# Designing a minibinder against a bacterial ankyrin repeat domain-containing protein

Target sequence: MDRKTFIRNGLLGSAVFLTPNMVSAADNEPYSRDIVKEFVAAGHNNLDRVKEMLANDPNLIHCRHDWGSGDFEEAIEGAGHVGNKEIANYLIESGSRLNIFALTMLGKAELVKPVLEIYPNAIHSIGPHGFTLLHYAKVGGEEAAQLYEYLQSKGLKETKVNIK

Starting binder: SSDASSNARFLETLLRIYEEDPDESTKRWIIELIEISIRNARRKGEDNSEFVRRLEELKRRILS

This is the structural model for those sequences.
């Protein structure tokens, strides 16, 4: 191995271990996969962490994490499939794009039903990890009971499908 | 309350998903969520909480 190759390999290896400060301080750079993953994960159960991360990096609210092989998840979808209404509402109030899975968990029949009537194939939409609209209605509890019955009446039986 | 209720719901959802005999990709993302949650609890000095103990128990079950 010549000196140029050794130095180049060393510099490349060092760049892999750069601190989170490079992610937050670098204008127009993509977010690291790790900061996006952390934000999406916080969306499931940690409202304080969601607030903290948005205070430092407000555009994280638009980000999607790839858990592998195109299994993308947004923080609001994470709040949705665990039934966390407080975090889902906080994300909506903070400017998260509206999401049919989260709206289904929140029981917003007046928004969800017209979409499914106009675009019937959307009932087959698959959320992160393979969770269906029926799963989101199920974890929405009483507020989403009307949507749960509606989705069943349209033939939706699976709460989760294999996306592998 | 938001924290206690949120944590209980999170644990119940993860347990239900695991009990439905998940595939390997499902086990992997559950473990990653658990590890992130434990790390965030440690950042707040809450690593001895019942929530963390329950998460560590579930992780051990998945990895066994």

All structures and binding effects here are computed predictions, not experimental measurements.

## The middle of helix 2 and the start of helix 1

What does L33->F do in the binder's second helix?

Prediction: The design binds much more weakly, so the starting sequence remains the baseline. Phenylalanine meets the same target residues as leucine, A41, H44 and W67, while binder N40 loses touch with target R49. A large, rigid ring may fit this spot poorly.

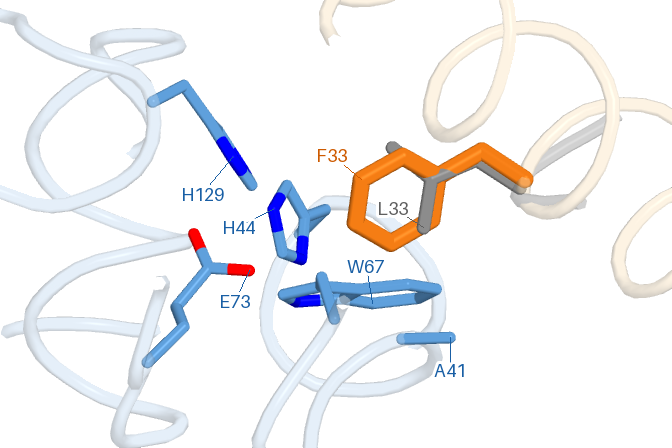
L33->F beside target A41, H44 and W67, with the old side chain gray, the new one orange and target residues blue. These views use one predicted model apiece and draw its polar contacts as dashes; the text follows the consensus of the predictions, so the two can differ.

How does D3->Q, at the start of helix 1, compare?

Prediction: Computed binding goes up sharply, and this becomes the baseline. Aspartate had no steady partner, whereas glutamine hydrogen-bonds to the backbone of target N45. Binder S6 and N7 also engage N45, and I36 reaches target E38, though W29 loses target F131. The longer, neutral amide probably helps fasten this end of the helix.

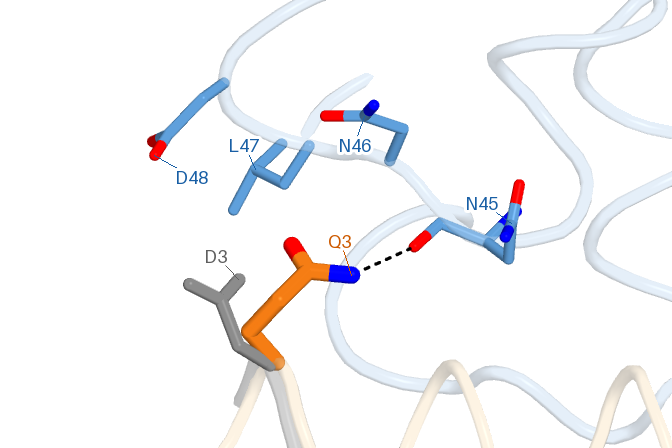
D3->Q near target N45, N46, L47 and D48.

What follows from F10->I + L33->N?

Prediction: The pair scores far below the baseline. Binder position 10 trades target H44 for N46, and N33 replaces leucine's packing with a hydrogen bond to the backbone of target A41. The binder shifts, breaking the Q3 bond to target N45 and the S6 bond to target N84. Lost hydrophobic bulk is a plausible cause, but neither swap can be singled out.

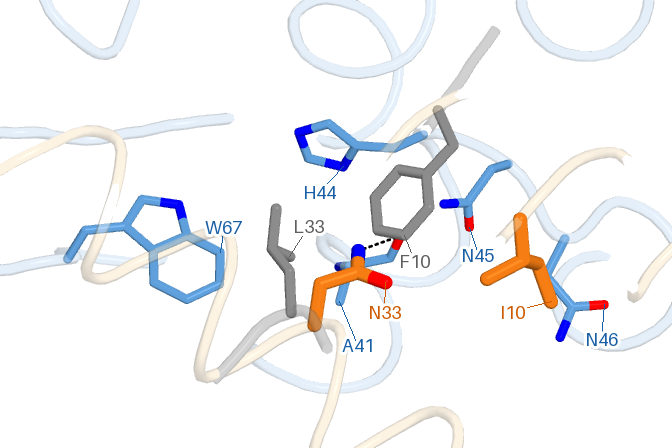
F10->I + L33->N with target A41, H44, N45, N46 and W67.

And L33->H on its own?

Prediction: Computed binding holds about level, and leucine stays. Histidine keeps the contacts with target A41, H44 and W67, and binder S25 gains a hydrogen bond to target K164. Since this smaller ring is tolerated, size may have been phenylalanine's problem.

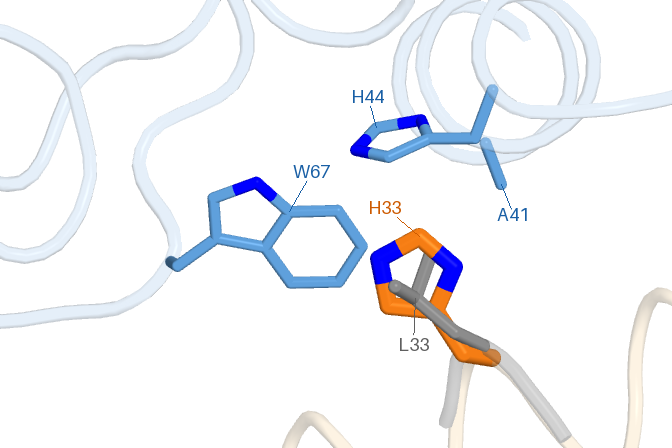
L33->H against target A41, H44 and W67.

## The charged edge and the face of helix 1

How does the binder fare with R28->H + N40->E?

Prediction: It scores about the same, and neither swap is kept. H28 gives up arginine's hydrogen bond to the backbone of target W67. E40 forms a salt bridge with target R49 but lies near the target's acidic E38 and E52, and binder K44 loses its bridge to target D48. Gains and losses may cancel.

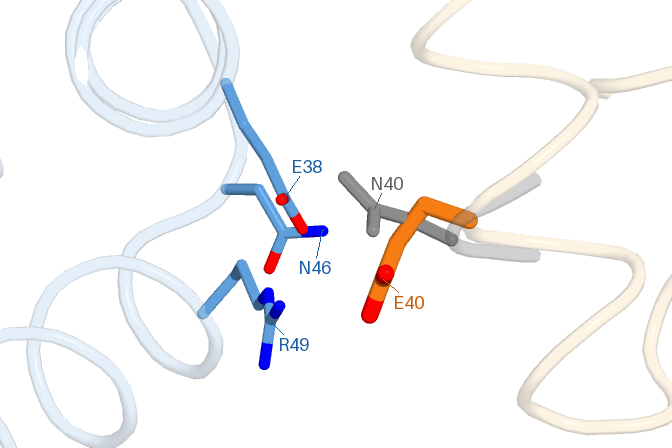
N40->E among target E38, N46 and R49.

What about F10->I + R43->N?

Prediction: This design binds more weakly than the baseline. I10 retains target H44 and N45 and adds V82. N43 escapes the like charge of target R49 but forfeits arginine's salt bridge to E38. Binder L33 and N40 also lose target W67 and R49, respectively. Either swap could be responsible.

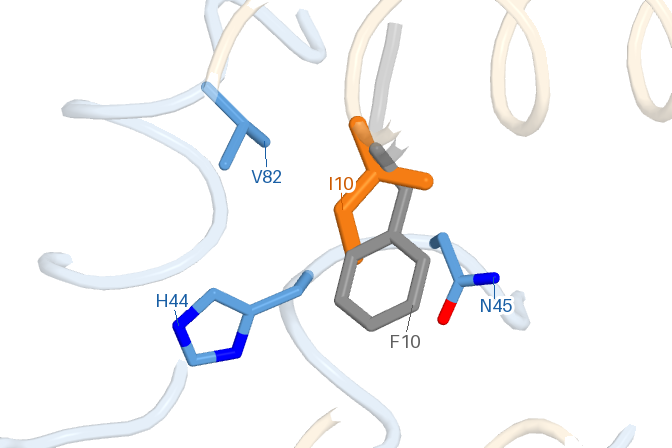
F10->I beside target H44, N45 and V82.

Where does F10->Y leave things?

Prediction: Computed binding is essentially unchanged, so phenylalanine stays. Tyrosine covers target H44 and N45 as before and also reaches V82. The site appears to accept either ring, with no clear benefit from the hydroxyl.

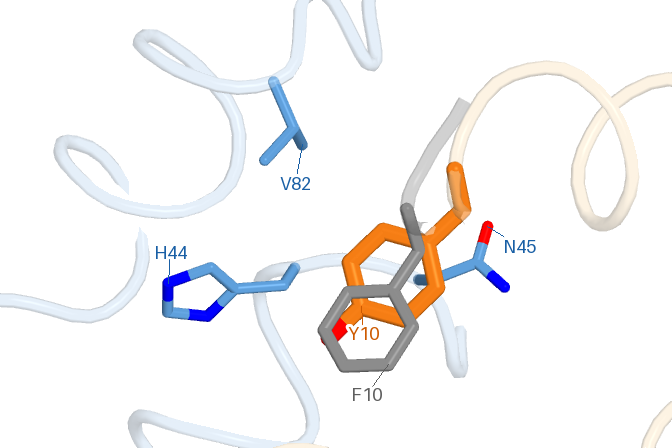
F10->Y beside target H44, N45 and V82.

## The aromatic patch and the length of helix 2

What happens with T13->F + S25->H?

Prediction: The design binds more tightly, and both swaps join the baseline. Threonine touched only target V82, while F13 spans H81, V82 and F131. Serine had no steady contact, while H25 rests against target W67, G68, D71 and I163 and hydrogen-bonds to D71. Binder W29 also regains target F131. Both rings plausibly cover surface that small side chains left open, though their shares cannot be separated.

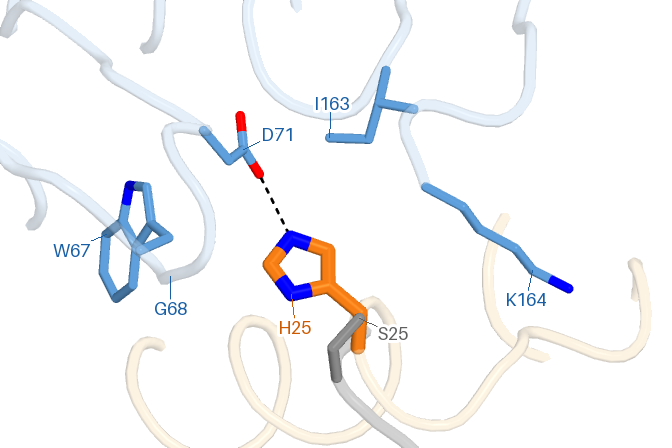
S25->H with target W67, G68, D71, I163 and K164.

How does S37->N affect the design?

Prediction: It scores level with the baseline and is not adopted. Serine only grazed target N45, and asparagine hydrogen-bonds to it. An exposed hydrogen bond competes with water, which may explain why it adds so little.

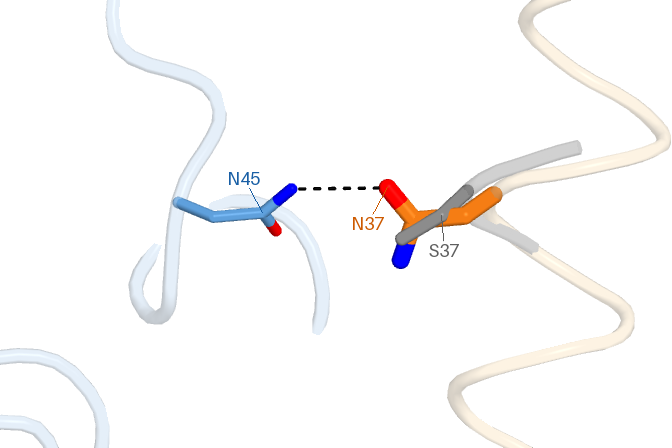
S37->N next to target N45.

What comes of E24->P + W29->I?

Prediction: Computed binding hardly moves, and the baseline stands. Binder position 24 has no steady target contact either way. I29 keeps target W67 and H129 but lacks tryptophan's reach to H81 and F131. New contacts from binder D23 and T26 to target K160 may compensate.

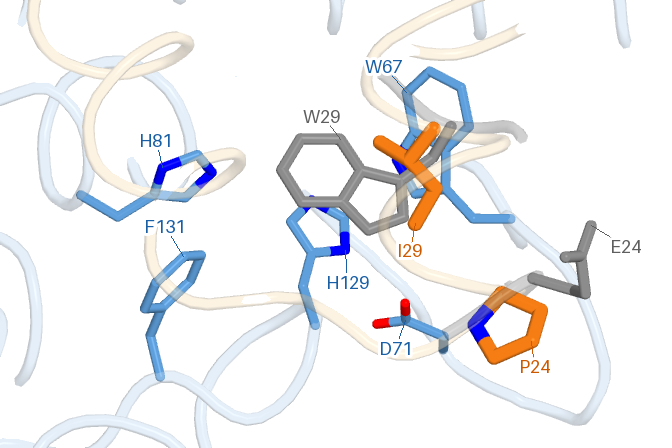
E24->P + W29->I with target W67, D71, H81, H129 and F131.

And W29->I by itself?

Prediction: The design binds about as tightly as the baseline, which keeps its tryptophan. Target H81 and F131 again drop away from position 29, and binder T26 meets target K160. Binder F13 already covers both lost residues, perhaps making the large ring dispensable.

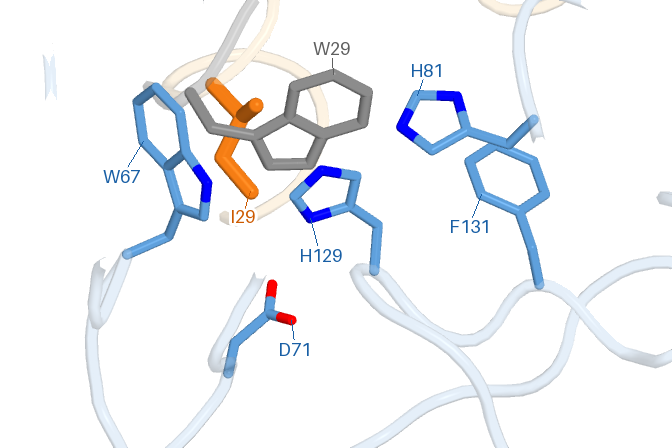
W29->I with target W67, D71, H81, H129 and F131.

What is the effect of S37->N + R42->E?

Prediction: Computed binding stays roughly where it was, and neither swap carries forward. N37 again hydrogen-bonds to target N45. Binder position 42 has no steady partner with either charge, consistent with the reversal mattering little here.

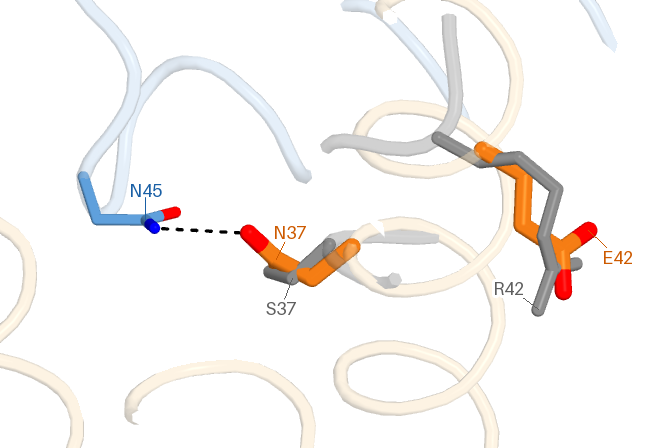
S37->N + R42->E, with target N45 drawn.

How about S37->N + N40->L?

Prediction: This pair also scores alongside the baseline, which is retained. N37 makes its bond to target N45, and L40 lies against target R49 as asparagine did. Leucine can cover the nonpolar stem of an arginine, but that seems to bring no advantage.

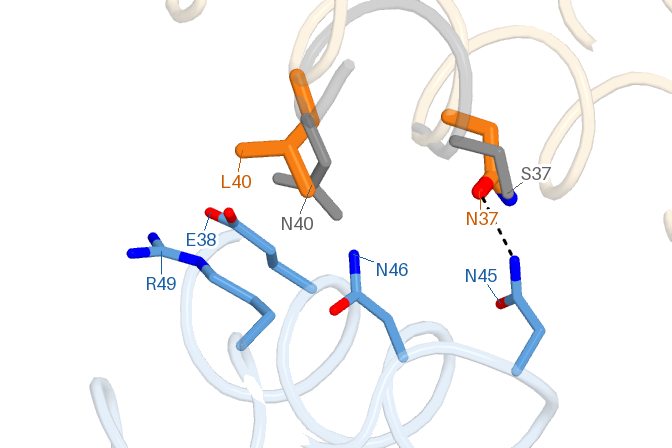
S37->N + N40->L near target E38, N45, N46 and R49.

## The core and its rim

What does the combination L33->H + R42->E give?

Prediction: Computed binding goes down, and both swaps are dropped. H33 still meets target A41, H44 and W67, and E42 has no steady contact. Binder W29 loses target H81, while Q3 gains N46 and F10 gains V82. Each swap was tolerated in an earlier trial, and the contacts do not explain this decline.

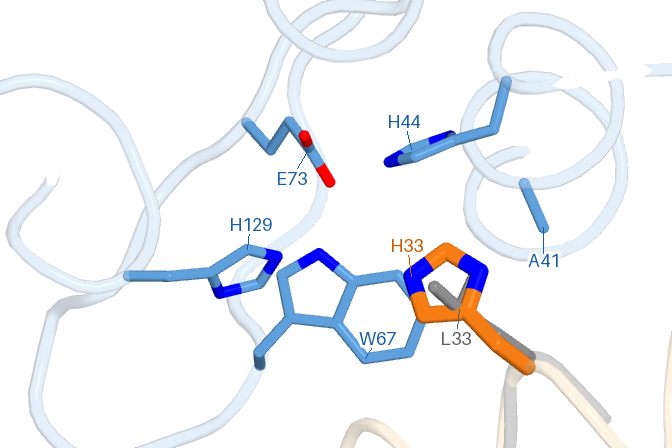
L33->H with target A41, H44, W67, E73 and H129.

How does I17->V, on helix 1, turn out?

Prediction: The design scores much like the baseline, and isoleucine remains. Valine, one carbon smaller, only brushes target F131, and binder W29 loses target H81. With binder F13 also on F131, position 17 may be a minor contributor.

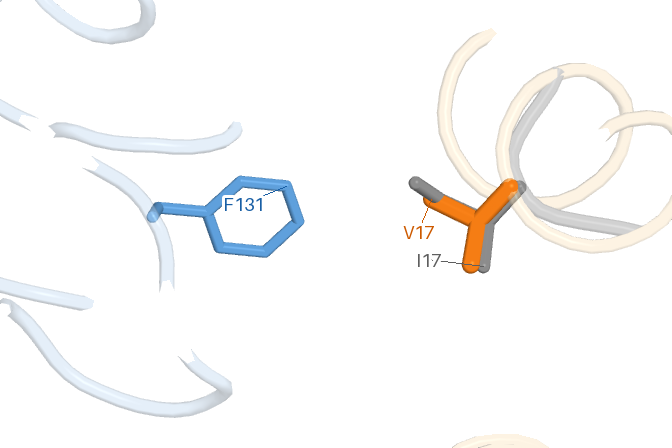
I17->V beside target F131.

What does N40->L do alone?

Prediction: Computed binding shows no real change, so asparagine stays. Both side chains sit against target R49, and no other contacts change. This edge seems indifferent to whether the residue is polar or hydrophobic.

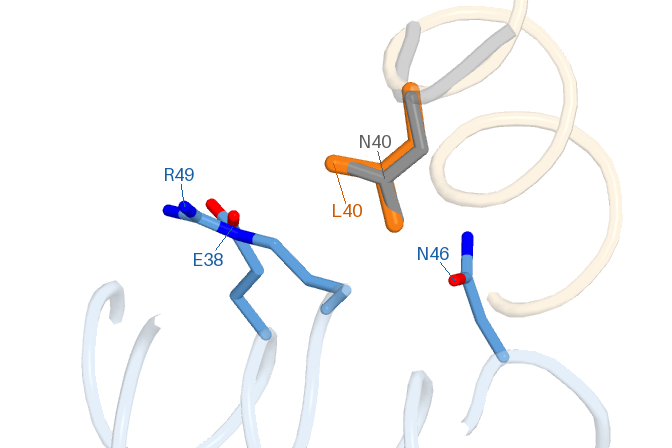
N40->L near target E38, N46 and R49.

And E24->P alone?

Prediction: The design binds about equally well, and the swap is not kept. Neither residue has a steady target partner, although binder W29 loses target H81. Proline often fits the first turn of a helix, which may be why it is tolerated.

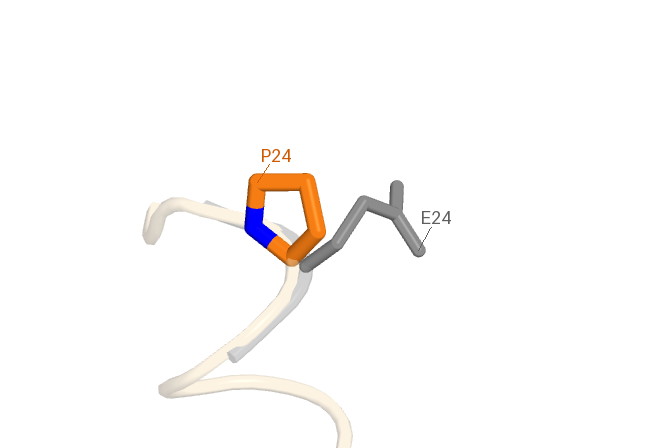
E24->P, with no target residue close enough to be drawn.

What results from D23->S + L33->H?

Prediction: It scores on a par with the baseline, which is unchanged. In the binder's loop, S23 loses aspartate's slight contact with target N162, while H33 preserves leucine's partners. Binder W29 gives up target H81 and F131 but hydrogen-bonds to H129, and binder D21 forms a salt bridge with target K160. These exchanges may balance.

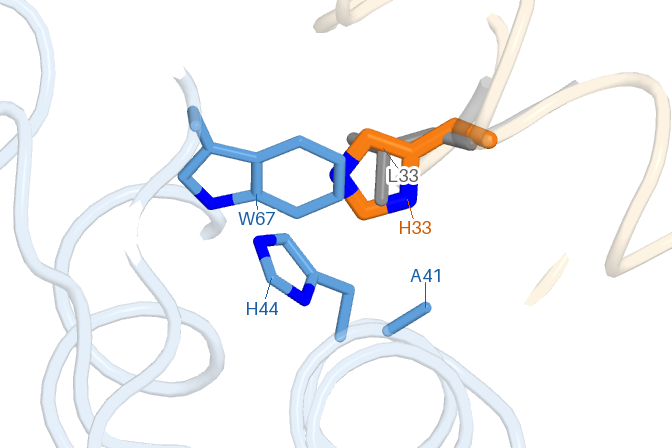
L33->H against target A41, H44 and W67.

How does W29->V compare?

Prediction: Computed binding is about the same, and tryptophan is retained. Like isoleucine, valine keeps target W67 and H129 while losing H81 and F131. Binder F13, D23 and T26 pick up target H135, N162 and K160, respectively, so neighbours may make up for the smaller side chain.

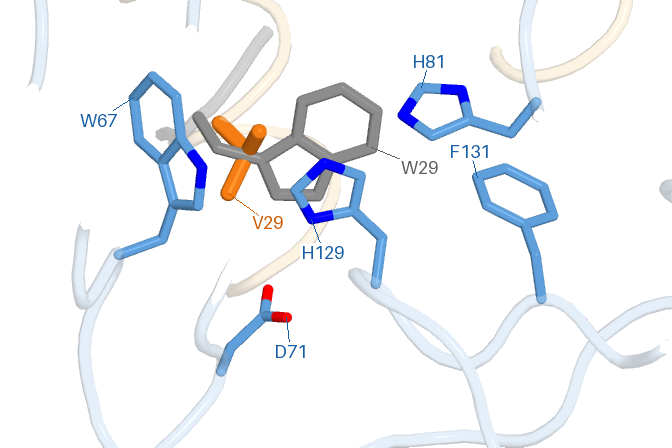
W29->V with target W67, D71, H81, H129 and F131.

## What this target wants from a binder

The best design carries D3->Q + T13->F + S25->H. It is predicted to bind much more tightly than the starting binder, with a confidently modelled interface.

Final binder: SSQASSNARFLEFLLRIYEEDPDEHTKRWIIELIEISIRNARRKGEDNSEFVRRLEELKRRILS

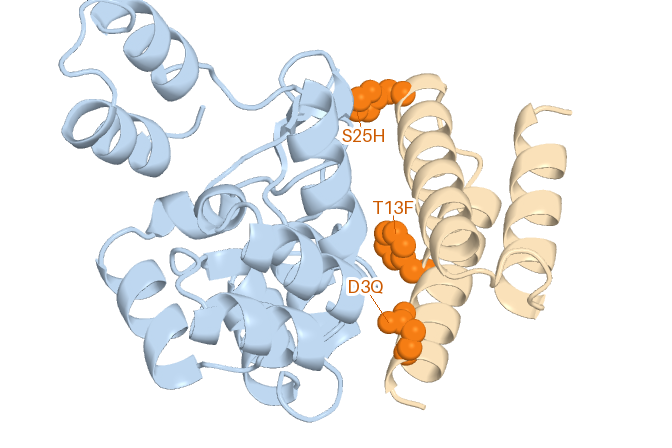
The whole final complex, with the target pale blue, the binder pale orange and side chains that differ from the start as orange spheres.

On helix 1, the predictions favor glutamine at position 3, working with S6 and N7 around target N45. They support an aromatic residue at 10, phenylalanine or tyrosine, against target H44 and N45. They also favor F13 and H25 as a pair, one ring on target H81, V82 and F131, the other beside W67 and hydrogen-bonded to D71.

On helix 2, leucine at 33 suits the surface formed by target A41, H44 and W67, flanked by binder I36 and by E32, which forms a salt bridge with target K37. Histidine at 33 is tolerated in some backgrounds. With F13 and H25 present, position 29 accepts tryptophan, isoleucine or valine, and the swaps tried at 17, 24, 37 and 40 make little difference.

The predictions argue against phenylalanine at 33 and against the pairs F10->I + L33->N, F10->I + R43->N and L33->H + R42->E. Extra hydrogen bonds or salt bridges at the rim do not by themselves ensure tighter computed binding.